Reshaping a nanobody against the toxin RelE

A lone tryptophan sat among the strands of this binding site, with arginines and other aromatic residues nearby and a helix alongside. The target was the addiction module toxin RelE from an Acidobacteriota bacterium, and the binder was a 118-residue nanobody. All structures and binding changes here were computed, not observed.

Target sequence: MLEVMKYKQTIQDAASECGCRFQSVSEAQTGNGWKRYRVEYQKDSGRRERIFIYLFDKSTDASVKDDVVRGIRYQEELSQQIAAAVAESA

Starting nanobody: QVQLVETGGGLVQAGGSLRLSCATSGFNLGEDITGWYRQAPGKERELVASIFSFTYTIYADSVKGRFTISRDNAKNTISLEMNSLKPDDTAVYYCNIETAEDGGKENWGQGTQVTVSS

A model of the two together, with the target as the first chain:
């Protein structure tokens, strides 16, 4: 089982707090003292998006929640900027 | 295309301060591992400080309490504030980004020289 699965409920709750629905998590990379996970979520529009989060030996539910919330908010801001840029150049 | 350009290096007296800046383009800084490394002549390149996503920042023991890394995602900038500089901090400082999407591919700037005189 993936180490991140002990935080599954925390990730689900964090996504819900952002108005999104958690879909899946998969291991992306392992580094020295950390692991990177790809988290997929679905927006109210039905569109699927993804973020990356990191786990360390020192990770806690609070740090994982903060990483997911800030990650989703940043991804949504970036998506809005891209959509605006595409519309302007059209 | 991705780019990393370091600025802010120079010659400074011991006890002084410098602020390094890394201008980036072509990166998603919010998901990547971003940081500063340094290499003194005849030594291996070593980690100075790194930011992982939004929650984790790590520092080399030799710089804790003196250096502060920061990242401005909106301005695509990674900064290193260096205070209480010592001659042992003399090195070329490199900005580094390890991108999440490319399976952890590292990207390096050209470096900026920091020289601390006694």

Numbering runs sequentially along each chain, without an antibody scheme. In the starting model, the binder's I33, F52 and Y56 lay against the target's aromatic patch of W34, Y54 and F56. Binder S53, F54 and T55 met the helix, while E31, E98 and E101 paired with target arginines. Each candidate was built on the best design so far, called the baseline, and all substitutions were in the binder.

1. The first candidate combined A100→T and G104→E in CDR3. A100 had rested against target R36 and F52, while G104 only grazed Q29 and R36. Binding was evaluated for the pair, which was predicted to hurt it badly. No reliable pose emerged. Either larger side chain might have crowded the loop, but their effects could not be separated.

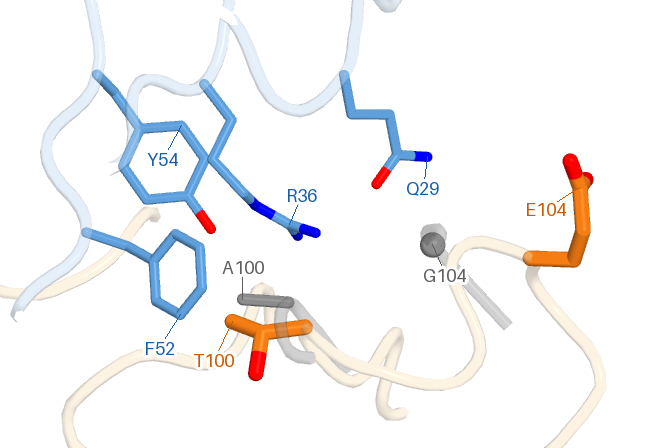
A100→T and G104→E near target Q29, R36, F52 and Y54, with old side chains in gray, new ones in orange and target residues in blue. Throughout, dashed lines are the polar contacts of just the one model drawn; some don't hold up in repeat predictions, and the text doesn't count them.

2. Next came T55→H in CDR2 and G104→D. T55 had leaned on D67 of the target helix, and G104 had brushed Q29 and R36. Upon these substitutions, the modelled complex formed far less readily, with no dependable placement for the binder. A ring may have been too bulky beside D67, or CDR3 may have needed the flexibility of glycine.

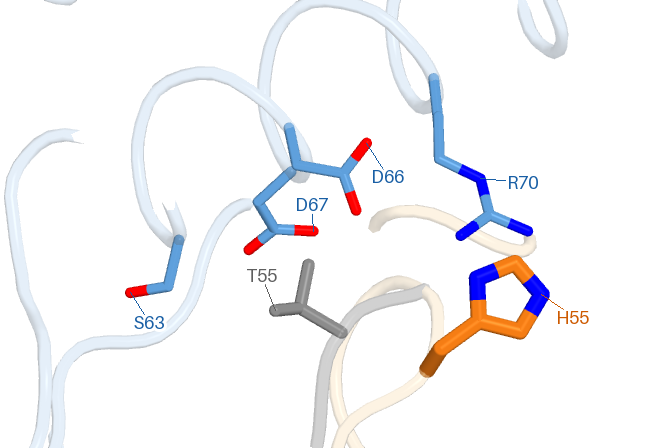
T55→H, laid onto the baseline pose, beside target S63, D66, D67 and R70.

3. F54→E was paired with A100→H. Binder F54 had covered R70, G71 and Y74 on the target helix and made a backbone hydrogen bond to R70, while A100 touched R36 and F52. The variant was predicted to be strongly affinity-lowering, and its pose was uncertain. Glutamate would be a poor replacement for a flat ring lying over a helix glycine, though the histidine could also have been responsible.

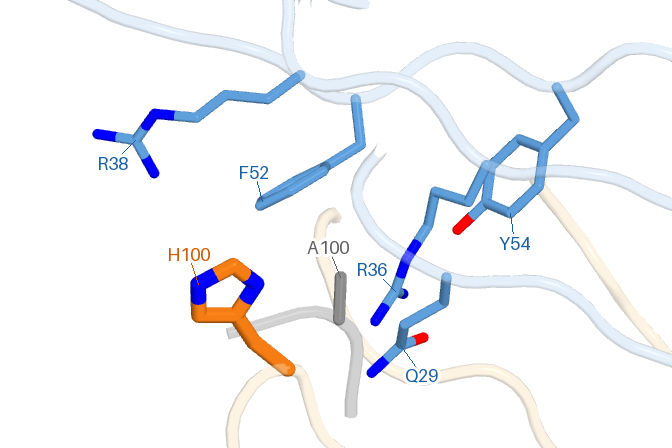
A100→H among target Q29, R36, R38, F52 and Y54.

4. This candidate carried Y56→H and T99→E. Y56 had packed against target F56, and T99 had scarcely reached R36. When both were applied, predicted binding stayed about flat. H56 still met F56, suggesting that a smaller ring could serve, and E99 gained no salt bridge with R36. The starting design remained the baseline.

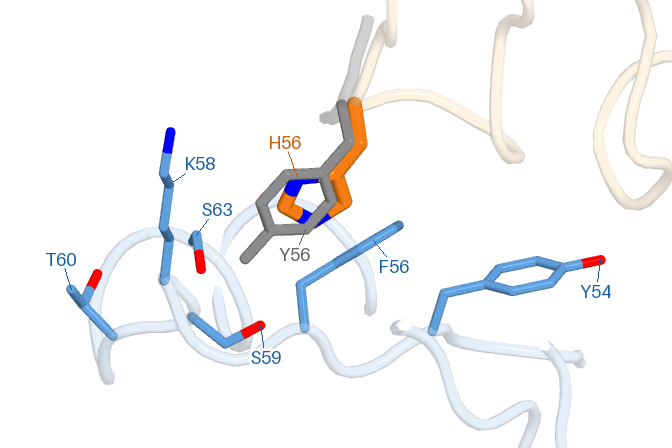
Y56→H near target Y54, F56, K58, S59, T60 and S63.

5. E31→Q in CDR1 came with E98→D in CDR3. E31 had formed a salt bridge with target R50, touched F52 and bonded through its backbone to Y54. E98 had lain against W34 and paired with R36. With these substitutions, the predicted affinity rose, and the candidate became the baseline. Q31 gave up the salt bridge but kept the Y54 bond, packed against target I51, F52 and Y74, and hydrogen-bonded to Q75 and the F52 backbone. D98 left W34, kept its salt bridge and added a backbone bond to R36. The backbones of binder L29 and G30 now bonded to Y74, although binder F54 lost its bond to R70. An amide can donate hydrogen bonds as well as accept them, which may have let Q31 settle between strand and helix, but D98 could have shared the credit.

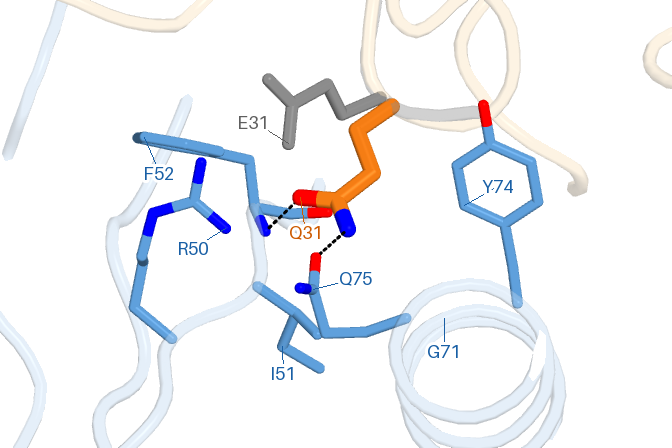
E31→Q among target R50, I51, F52, G71, Y74 and Q75.

6. N28→V was tried with G104→D. Both old residues were peripheral, N28 skimming target Y74 and L78, and G104 skimming Q29 and R36. In the model, this variant engaged the target much less strongly than the baseline did. V28 only grazed Y74, and D104 had no lasting contact. The bonds from L29 and G30 to Y74 vanished, as did that from Q31 to Q75, so either substitution may have unseated CDR1.

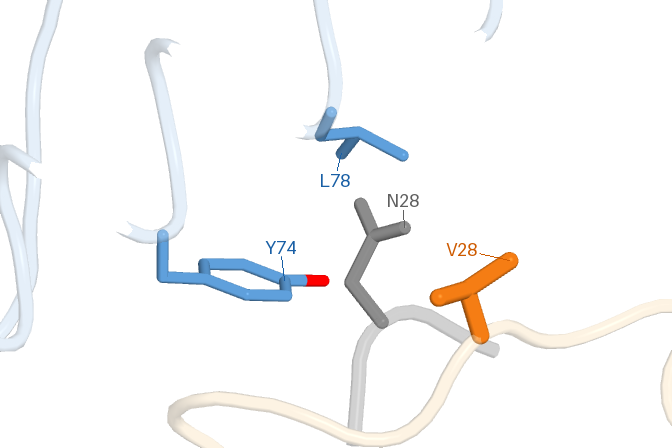
N28→V beside target Y74 and L78.

7. G30→R was combined with A100→T. The G30 backbone had bonded to target Y74, and A100 had sat against R36 and F52. Together they were predicted to hurt binding severely. T100 kept the alanine's contacts, while R30 packed on Y74 and formed a salt bridge with target E77. However, the backbone bonds from positions 29 and 30 to Y74 disappeared, along with the Q31 bond to Q75 and the T55 contact with D67. The new charge pair apparently could not make up for a disturbed loop.

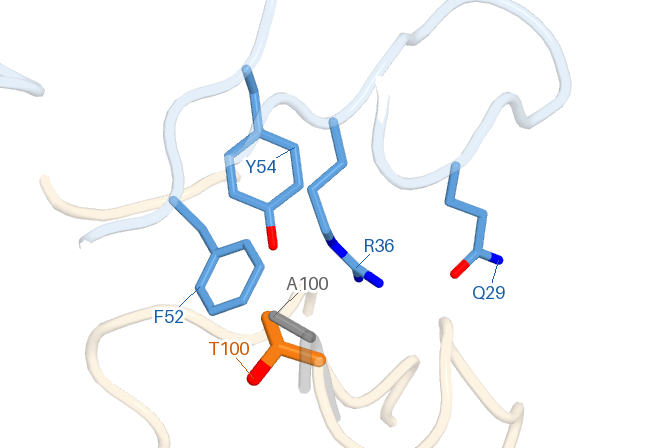
A100→T near target Q29, R36, F52 and Y54.

8. The next pair was N28→S and D98→T. N28 had lightly touched target Y74 and L78, while D98 held R36 through a salt bridge and a backbone bond. The complex was computed to form far less readily, and no trustworthy pose was found. Threonine's short, branched side chain may have suited R36 poorly, though a role for S28 could not be excluded.

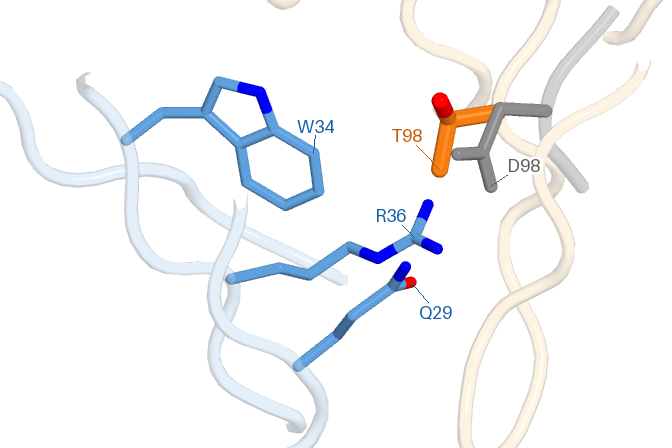
D98→T beside target Q29, W34 and R36.

9. Y56→H and T99→E returned on the updated baseline, where Y56 met target F56 and the T99 backbone bonded to R36. The variant came out as roughly affinity-preserving in the prediction and was not carried forward. H56 kept the ring contact, E99 only brushed R36, and L29 lost its bond to Y74. Individual backbone bonds evidently could be lost at little overall cost.

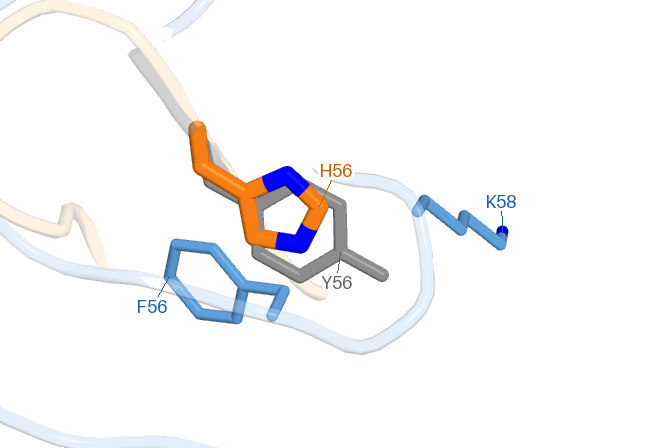
Y56→H beside target F56 and K58.

10. D32→E lengthened a CDR1 side chain that had only just reached target Y54. When it was applied, expected binding stayed about level, and the baseline stood. E32 was equally marginal, and Q31 stopped packing on target F52. Keeping the charge while adding one methylene seemed to be tolerated.

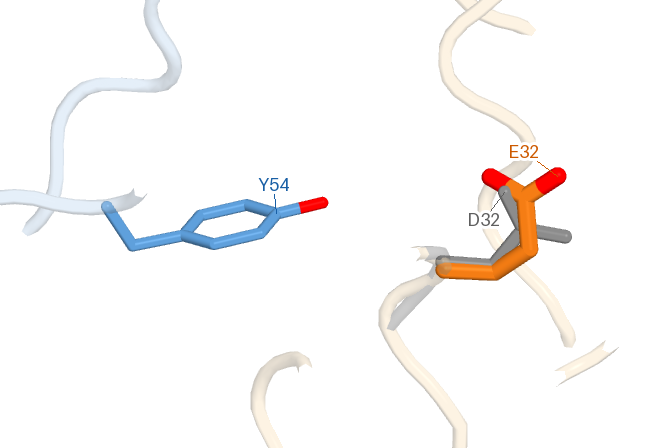
D32→E beside target Y54.

11. G30→W came with Y56→I. G30 had offered a backbone bond to target Y74, and Y56 had lain against F56. With this pair, the modelled affinity fell. I56 still touched F56 and W30 packed on Y74, but Y74 lost its bonds to the binder's backbone at 29 and 30 and its packing with Q31 and framework N73. As with arginine, a large residue at 30 probably displaced the close approach that glycine allowed, although I56 was not tested separately.

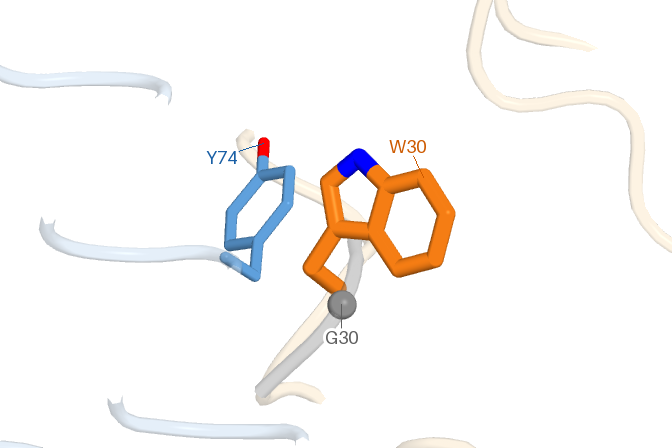
G30→W beside target Y74.

12. S53→H stood alone. This CDR2 serine had touched target Y54 and hydrogen-bonded to D67. The variant was predicted to engage the target less strongly than the baseline did. H53 kept both interactions and also packed on D67, and N28 gained a bond to Y74. Yet T55 lost D67 and L29 lost its bond to Y74, suggesting that the ring made room for itself by shifting the binder.

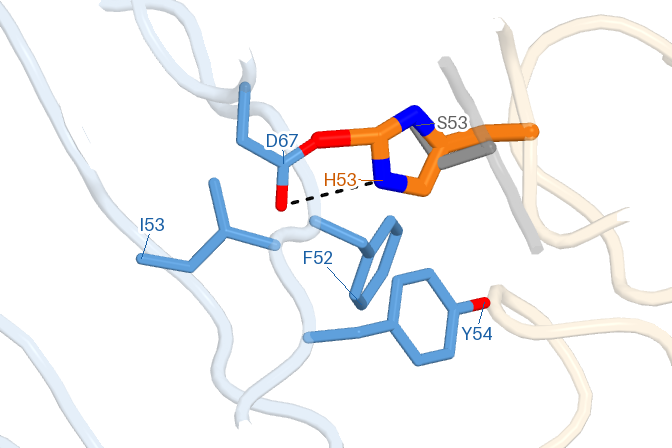
S53→H among target F52, I53, Y54 and D67.

13. D32→P was paired with F52→D. D32 had grazed target Y54, whereas binder F52 had nestled against W34, Y54 and F56. Binding was evaluated computationally and suffered greatly, leaving no credible pose. A carboxylate in that aromatic patch would lose ring packing and be costly to bury, and proline may also have distorted CDR1.

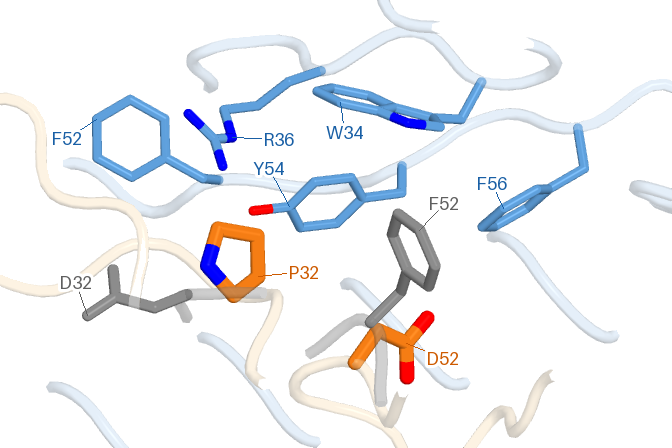
F52→D and D32→P, laid onto the baseline pose, with target W34, R36, F52, Y54 and F56.

14. D32→Y put a ring at the position that had lightly touched target Y54. Upon this substitution, the predicted complex formed far less readily and could not be placed with confidence. The aspartate's faint contact did not explain such a loss. Since glutamate had been tolerated, the loop perhaps needed an acid here or lacked room for a ring.

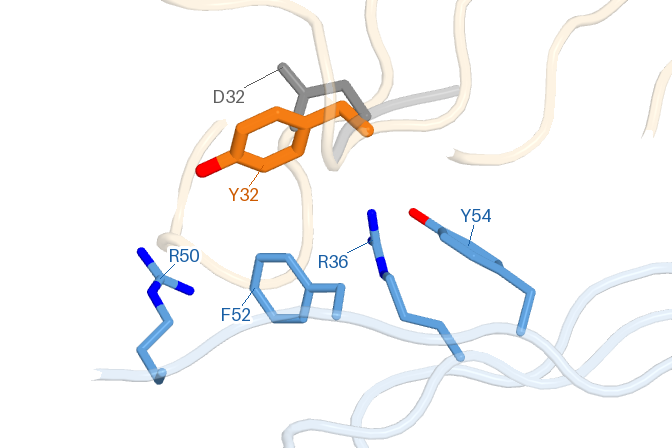
D32→Y near target R36, R50, F52 and Y54.

15. I58→E changed a CDR2 residue with no persistent target contact. The variant was predicted to be affinity-enhancing and became the baseline. E58 had no persistent contact either, so the interface did not explain the gain. An effect on the binder's own surface or overall charge was possible.

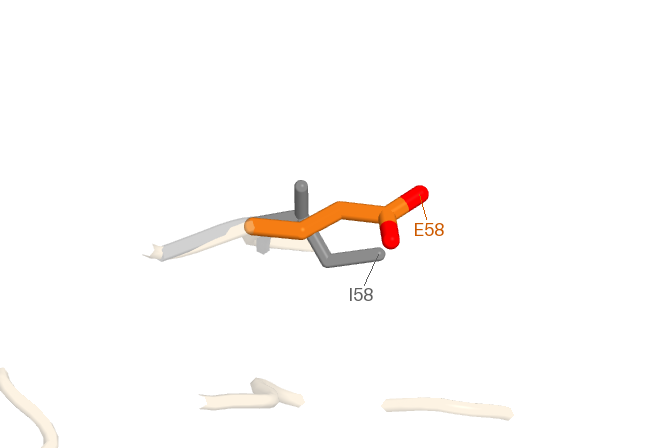
I58→E, with no target residue close enough to be drawn.

16. D98→N and T99→D moved a negative charge one step along CDR3. In this baseline, D98 had a salt bridge with target R36, which T99 only brushed. When both were applied, computed binding went up, giving a new baseline. N98 hydrogen-bonded to R36 through both backbone and side chain, while D99 stayed marginal. The amide may have fitted the arginine well while a nearby acid preserved some attraction, but neither substitution was isolated.

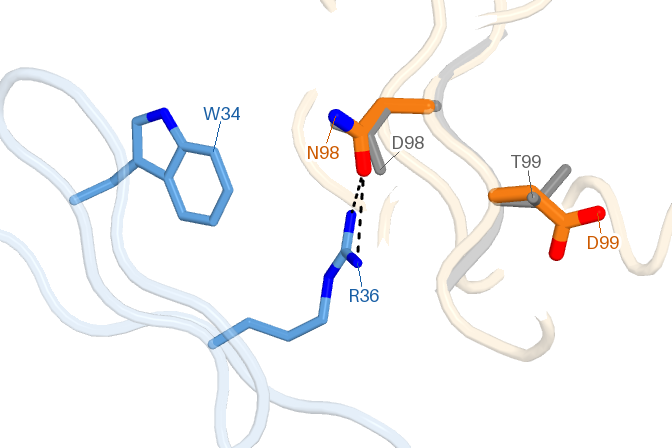
D98→N and T99→D beside target W34 and R36.

17. Y56→H was now joined by D102→Y. Y56 had rested on target F56, and D102 in CDR3 had no regular partner. With these substitutions, the expected affinity fell. H56 kept its contact, and Y102 found none. Because H56 had appeared in two neutral candidates, suspicion fell on Y102, although the contacts offered no explanation.

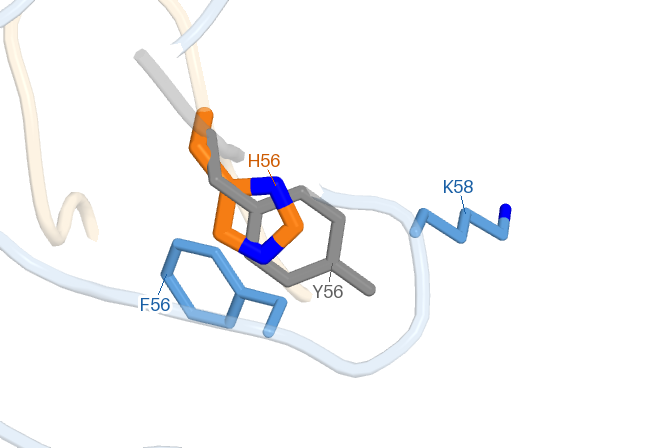
Y56→H next to target F56 and K58.

18. N98→S shortened the residue that held target R36 through backbone and side-chain hydrogen bonds. The modelled variant engaged the target far less strongly than the baseline did. S98 made the same kinds of bond, and T55 even gained contact with target D66, so the contacts did not account for the drop. With threonine also present in a poor candidate, a small hydroxyl residue may have lacked the reach or geometry of an acid or amide.

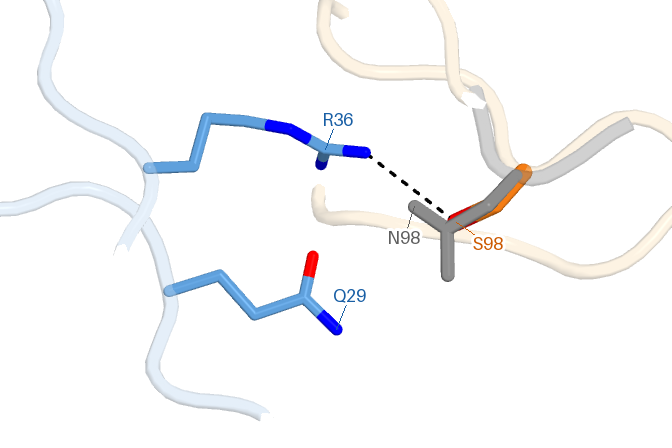
N98→S beside target Q29 and R36.

19. N28→W was combined with Q31→I. By now N28 packed on target Y74 and hydrogen-bonded to it. Q31 touched I51, F52 and Y74 and bonded to Q75, Y54 and the F52 backbone. The pair was predicted to hurt binding. W28 left Y74 for L78, while I31 kept its packing on F52 and Y74 and its backbone bond to Y54 but lost the rest. Hydrophobic contact seemed a poor exchange for the amides' hydrogen bonds.

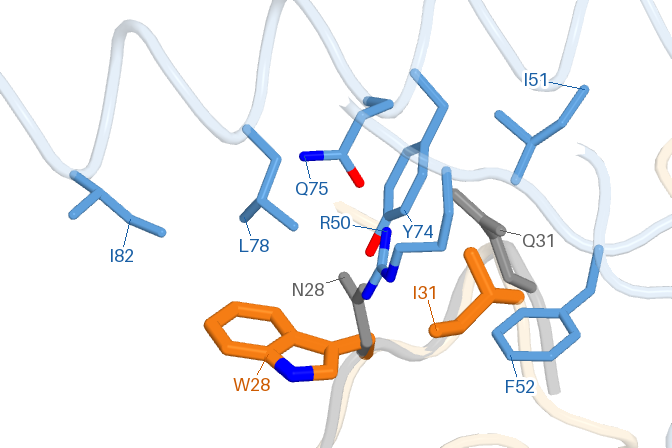
Q31→I and N28→W among target R50, I51, F52, Y74, Q75, L78 and I82.

The best design was candidate 16, which carried E31→Q, I58→E, E98→N (by way of aspartate) and T99→D. It was predicted to bind far better than the start, with a confidently modelled interface.

Final nanobody: QVQLVETGGGLVQAGGSLRLSCATSGFNLGQDITGWYRQAPGKERELVASIFSFTYTEYADSVKGRFTISRDNAKNTISLEMNSLKPDDTAVYYCNINDAEDGGKENWGQGTQVTVSS

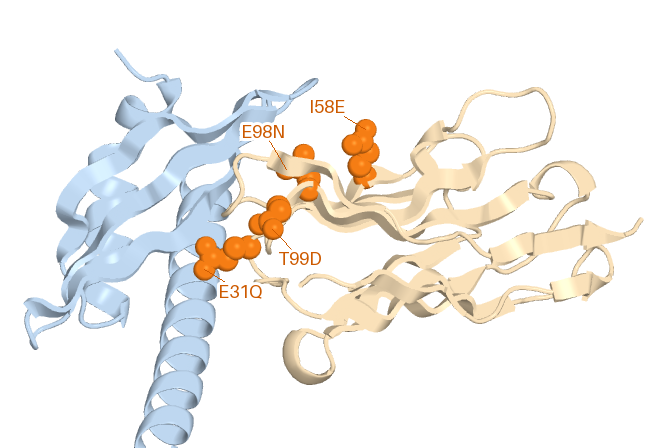
The final complex, with the target in pale blue, the binder in pale orange and side chains that differ from the start as orange spheres.

For this target, the predictions favored a CDR1 drawn close to Y74, with asparagine at binder position 28, glycine at 30 and glutamine at 31 to reach Q75 and the strand backbone. Binder I33, F52 and Y56 supplied hydrophobic cover for the target's aromatic patch, with histidine apparently acceptable at 56. Along the helix, the preferred design kept small, polar S53 and T55 at D67 and the F54 ring over R70, G71 and Y74. In CDR3, it set N98 and a compact A100 against R36, and E101 against R50. Acids at binder positions 32, 58, 99 and 102 were part of that design despite little or no contact.

The predictions argued most directly against tyrosine at 32, histidine at 53 and serine at 98. Evidence from paired substitutions also discouraged bulk at 30 and 100, hydrophobic residues at 28 and 31, and acids at 52, 54 and 104. New contacts tended not to pay when the existing ones around Y74 and D67 were lost.